A binder for this site on the CBS domain-containing protein from Persicobacter faces a surface of mixed chemistry. Helices and adjoining loops present aliphatic and aromatic side chains close to acidic and basic ones, so a partner must cover nonpolar surface while accommodating charges that are costly to remove from water.

Target sequence: MNFKPARKEPEVNRYQYEKVTRFMNKSLVTISPNENAFDAMDFLLEKRISGAPVLDVSGKLIGIITESDFLRMVLDRAYDNHPVRGNLVKDYMTTDLTTVHSDMDLFDVAQMFTRSPYKRFPVLENGKLLGLVSRRDILKAALLVKSTTW

Starting minibinder, 92 residues: DDDDDDLDDELDDDDRRRRRERLRRLVEAAERLLEKIRSNSRGKAELIRILRKLLRFLLRALRGEGDPDAEYDEYFDAAQAALDDDDDDDDQ

All structures and binding changes here are computational predictions, unconfirmed by measurement.

In the starting model, binder helix 1 lies along the target from Leu71 to Asp80, while helix 2 crosses target residues including Phe38, Asp42, Leu45 and Phe70. Each variant makes one replacement in the incumbent, the best design so far, and is compared with it.

## Variant 1: E31F

With E31F, in helix 1, predicted binding is improved. The original glutamate only grazes target Leu71 and Leu75, whereas the phenylalanine rests against Ser68 and Leu71. An aromatic ring probably suits this largely nonpolar patch better than a carboxylate does. Binder Arg52 also gains a salt bridge to target Glu67. This variant becomes the incumbent.

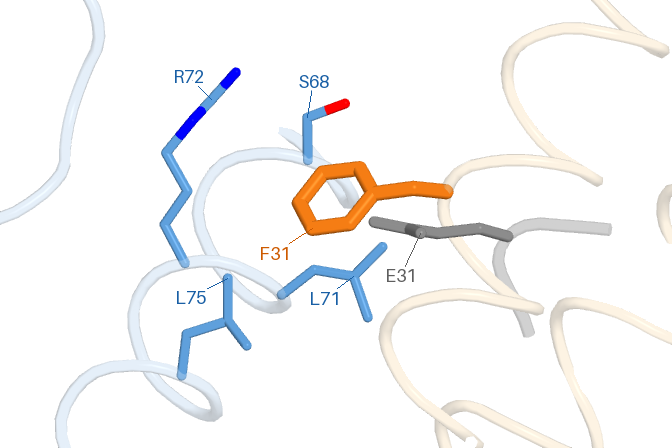
E31F near target Ser68, Leu71, Arg72 and Leu75, with the old side chain gray, the new one orange and target residues blue. Throughout, dashed lines are the polar contacts of just the one model drawn; the text goes by what most predictions agree on, which may be fewer bonds.

## Variant 2: E35D

E35D, further along helix 1, reduces predicted binding. Neither acid makes a lasting contact with the target, so contacts do not explain the result. Aspartate's lower helix propensity may contribute. Glu35 stays.

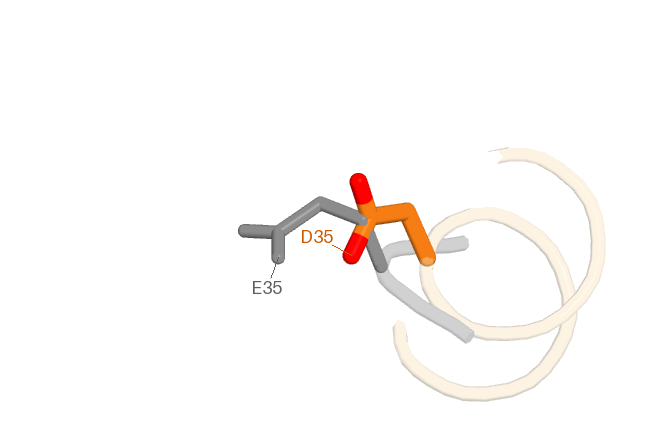
E35D, with no target residue close enough to be drawn.

## Variant 3: R63Y

For R63Y, in helix 2, predicted binding is greatly reduced. The arginine forms salt bridges with target Asp39 and Asp42; with tyrosine, the complex cannot be modelled reliably. A neutral phenol can donate a hydrogen bond but cannot balance this cluster of negative charge, which probably accounts for the loss. Arg63 is retained.

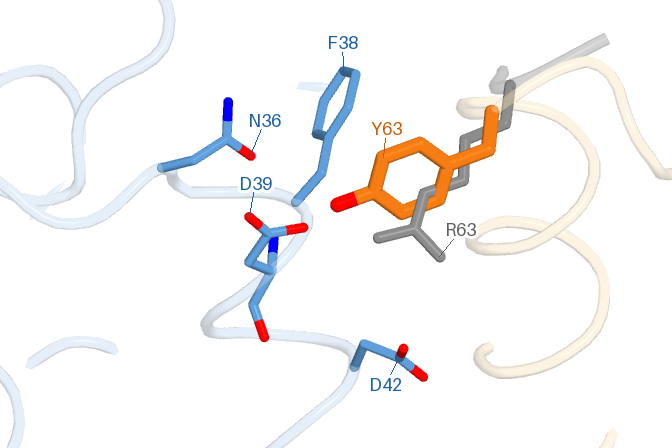
R63Y laid onto the incumbent's pose, beside target Asn36, Phe38, Asp39 and Asp42.

## Variant 4: R56V

R56V, also in helix 2, sharply reduces predicted binding. The arginine lies against target Leu45 and hydrogen-bonds to its backbone. The valine variant has no dependable docking geometry. Valine is short, lacks a side-chain donor and favors helices less, any of which could matter. The incumbent stands.

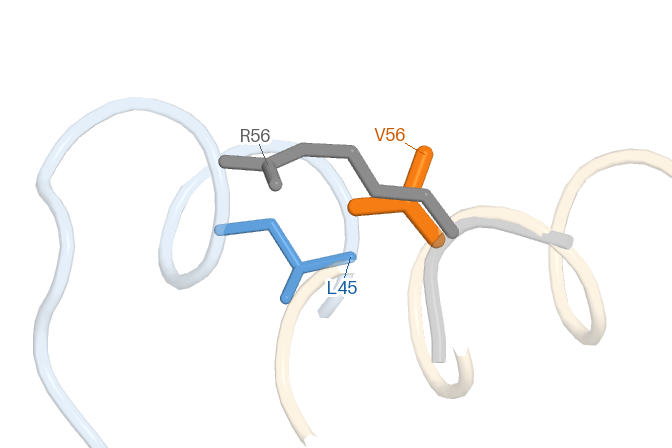
R56V laid onto the incumbent's pose, beside target Leu45.

## Variant 5: I48M

Predicted binding is essentially unchanged by I48M in helix 2. The isoleucine has no persistent target contact, and the longer methionine just reaches Ser50 and Glu67. Elsewhere, binder Arg56 gains a salt bridge to target Asp42, while binder Arg52 loses its bridge to Glu67. These shifts may offset each other, and Ile48 is kept.

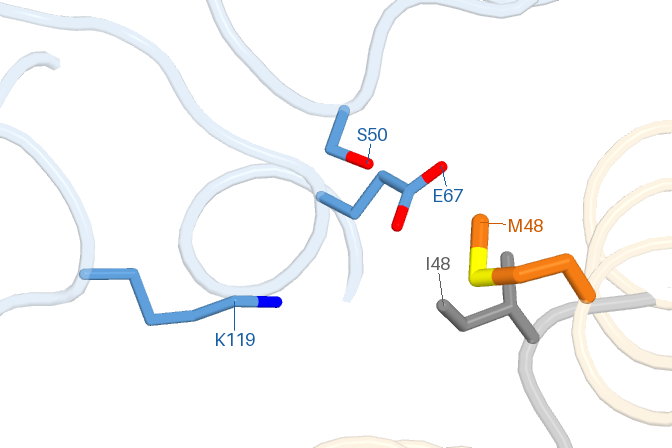
I48M near target Ser50, Glu67 and Lys119.

## Variant 6: R52K

R52K, in helix 2, leaves predicted binding greatly reduced. The arginine packs against target Leu45 and Arg48, hydrogen-bonds to the Arg48 backbone and pairs with Glu67. Lysine preserves the charge, yet its placement on the target is uncertain. The likely inference is that arginine's reach and flat guanidinium group, which donates hydrogen bonds in several directions, matter beyond charge alone. Arg52 remains.

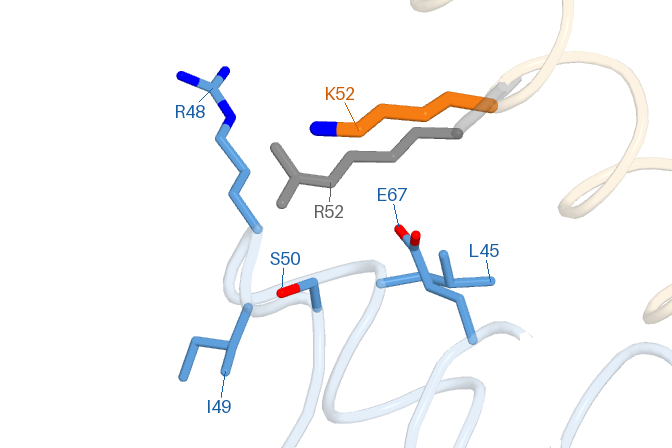
R52K among target Leu45, Arg48, Ile49, Ser50 and Glu67.

## Variant 7: R38L

With R38L, in helix 1, predicted binding is strongly reduced. The arginine merely brushes target Ser68, and the leucine variant yields no trustworthy complex. So light a contact does not explain the loss, although removing a positive charge could affect the binder's fold or its longer-range electrostatics. The replacement is discarded.

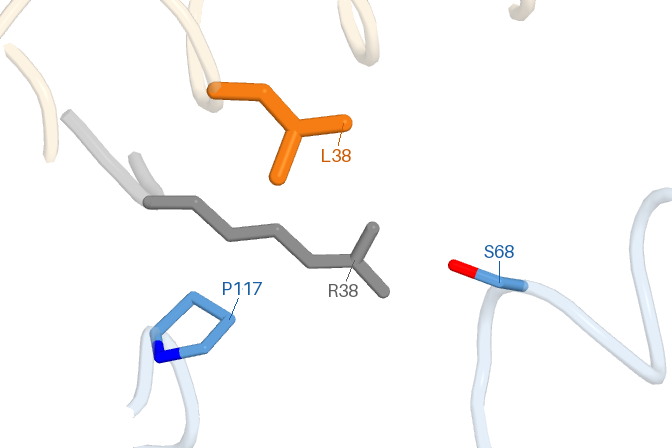
R38L near target Ser68 and Pro117.

## Variant 8: R20Y

R20Y, in helix 1, improves predicted binding. The arginine packs against target Ala78 and forms a salt bridge with Asp80. Tyrosine gives up that bridge, keeps Ala78 and adds contact with Tyr79 in the target's loop. Ring packing may be worth more here than an ion pair competing with water. Binder Arg63 also gains contact with target Phe38. The new incumbent carries Tyr20 and Phe31.

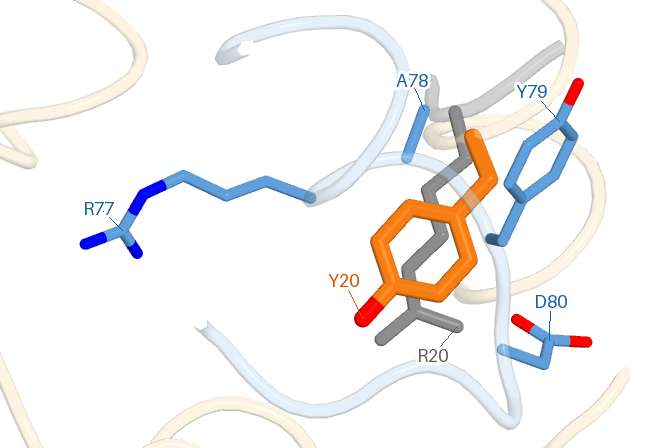
R20Y beside target Arg77, Ala78, Tyr79 and Asp80.

## Variant 9: L55G

Predicted binding is greatly reduced by L55G in helix 2. The leucine nestles among target Leu45, Glu67, Phe70 and Leu71; with glycine, no reliable arrangement emerges. Removing the side chain would be expected both to leave a cavity in the interface and to loosen the helix. Leu55 stays.

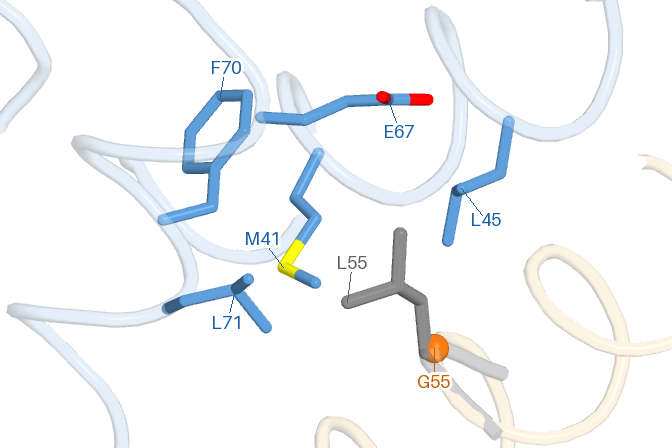
L55G among target Met41, Leu45, Glu67, Phe70 and Leu71.

## Variant 10: R63I

For R63I, in helix 2, predicted binding is sharply reduced. In the incumbent, the arginine lies against target Phe38 as well as pairing with Asp39 and Asp42. Isoleucine might suit Phe38, but the variant cannot be positioned with confidence. Like tyrosine earlier, it leaves the aspartates without a counter-charge, suggesting that nonpolar contact cannot substitute here. Arg63 is kept.

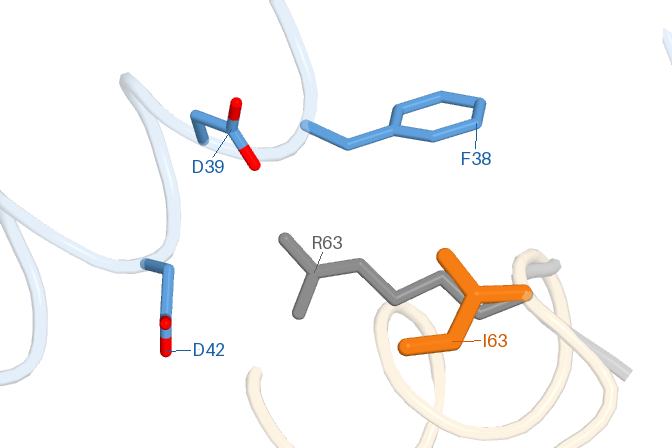
R63I laid onto the incumbent's pose, beside target Phe38, Asp39 and Asp42.

## Variant 11: R17K

R17K, in helix 1, leaves predicted binding about the same. The arginine has no regular partner on the target, and lysine makes only glancing contact with Tyr79. Unlike binder position 52, this peripheral position apparently accepts either base. The incumbent keeps Arg17.

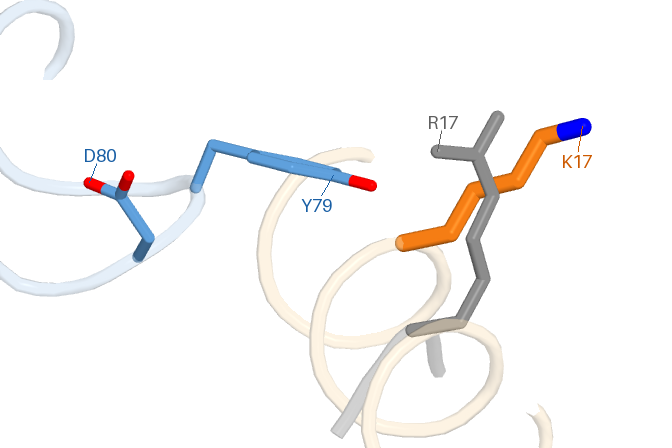
R17K near target Tyr79 and Asp80.

## Variant 12: L51R

With L51R, in helix 2, predicted binding is greatly reduced. The leucine lightly touches target Glu67. An arginine could in principle pair with that acid, but the variant's binding mode is unresolved. The contacts offer no clear explanation; the new charge may disturb the binder's own packing or crowd its neighbor Arg52. Leu51 is retained.

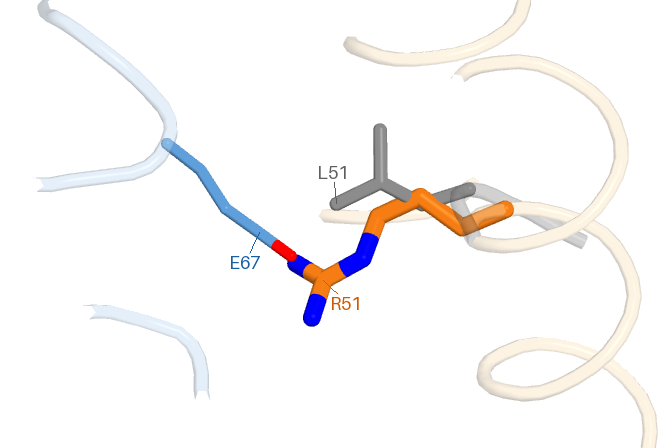
L51R near target Glu67.

## Variant 13: P68L

Predicted binding is improved by P68L in helix 3. Neither proline nor leucine holds a contact with the target. The one change at the interface brings binder Arg56 near target Arg48, a meeting of like charges that does not explain a gain. Leucine restores a backbone amide hydrogen and may steady the helix or its packing within the binder. Leu68 joins Tyr20 and Phe31 in the incumbent.

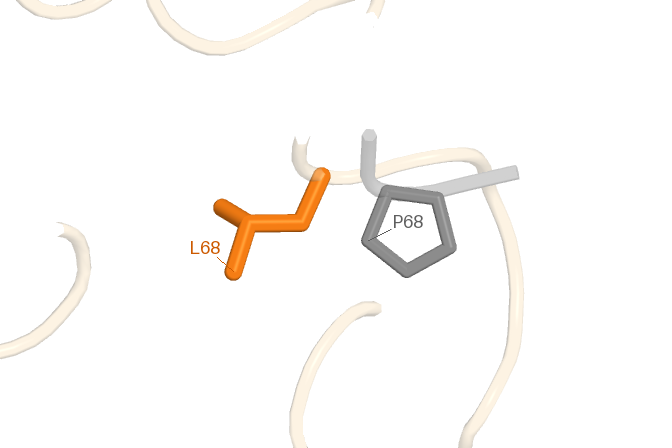
P68L, with no target residue close enough to be drawn.

## Variant 14: I48Q

After I48Q, in helix 2, predicted binding is effectively unchanged. The isoleucine makes no steady target contact, and glutamine only skims Lys119. Together with the methionine result, this suggests an edge position tolerant of both polar and nonpolar side chains. Ile48 stays.

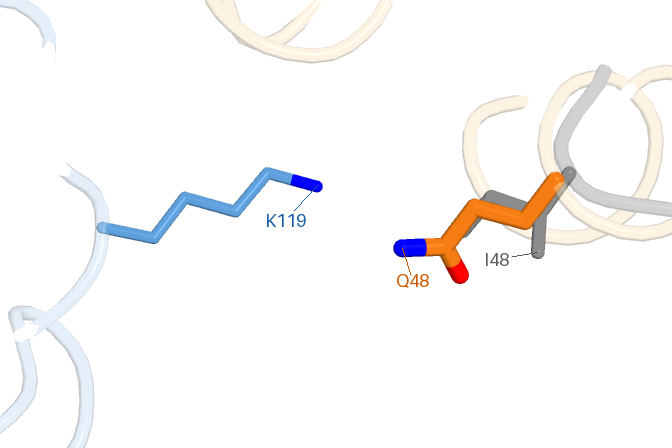
I48Q near target Lys119.

## Variant 15: L58I

L58I, in helix 2, greatly reduces predicted binding. Leucine packs against target Phe70 and Val74, whereas isoleucine keeps only Val74. Binder Leu62 also loses contact with target Phe70 and Arg77, although binder Leu34 gains contact with Glu67. Because the side chains are isomers, shape is the probable cause: branching nearer the backbone seems to upset the fit around Phe70. Leu58 remains.

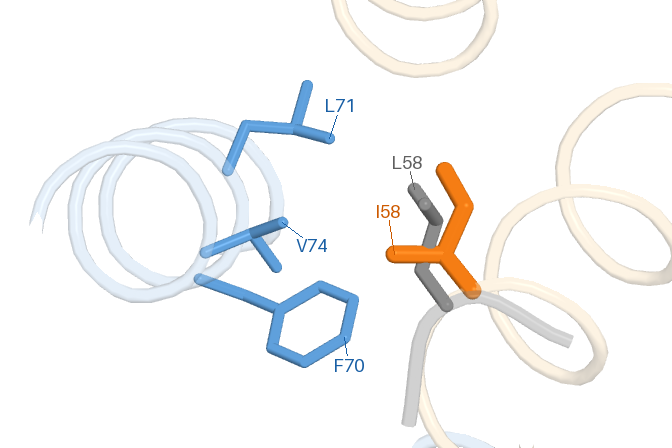
L58I beside target Phe70, Leu71 and Val74.

## The resulting design

The best design overall combines E31F, R20Y and P68L. Its predicted binding is greatly improved over the start, and its interface is modelled with confidence.

Final sequence: DDDDDDLDDELDDDDRRRRYERLRRLVEAAFRLLEKIRSNSRGKAELIRILRKLLRFLLRALRGEGDLDAEYDEYFDAAQAALDDDDDDDDQ

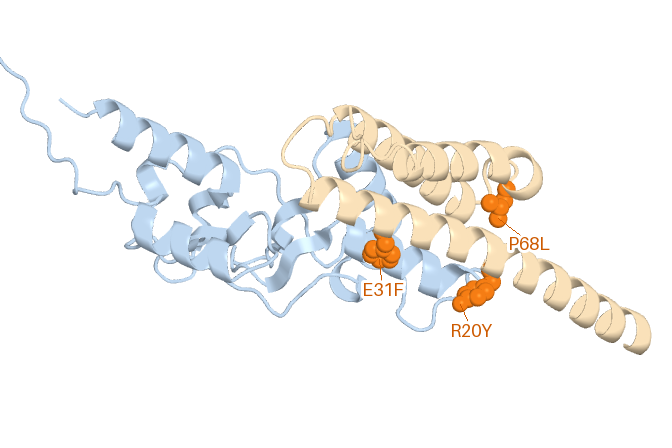
The final complex, with the target pale blue, the binder pale orange and side chains that differ from the start as orange spheres.

## What the site asks of a binder

The predictions favor a closely fitted nonpolar center. Binder Leu55, Leu58, Leu59 and Leu62 surround target Phe70, while Val27 and Ala30 meet Leu71. Of these, only positions 55 and 58 are tested, and both favor leucine over the alternative tried. On helix 1, aromatic rings are preferred to the original charged residues: Phe31 against target Ser68 and Leu71, and Tyr20 against Ala78 and Tyr79.

Around that center, the predictions favor binder arginines: Arg63 for target Asp39 and Asp42, Arg52 for the Arg48 backbone, and Arg56 for the Leu45 backbone. Binder positions 17 and 48 appear permissive, and position 68 favors leucine over proline, probably indirectly.

The models argue against replacing those arginines, even with lysine at position 52, and against shrinking or reshaping the central leucines. Nor does sparse contact make a position free to change, since binder Glu35, Arg38 and Leu51 are each predicted to serve better than their replacements.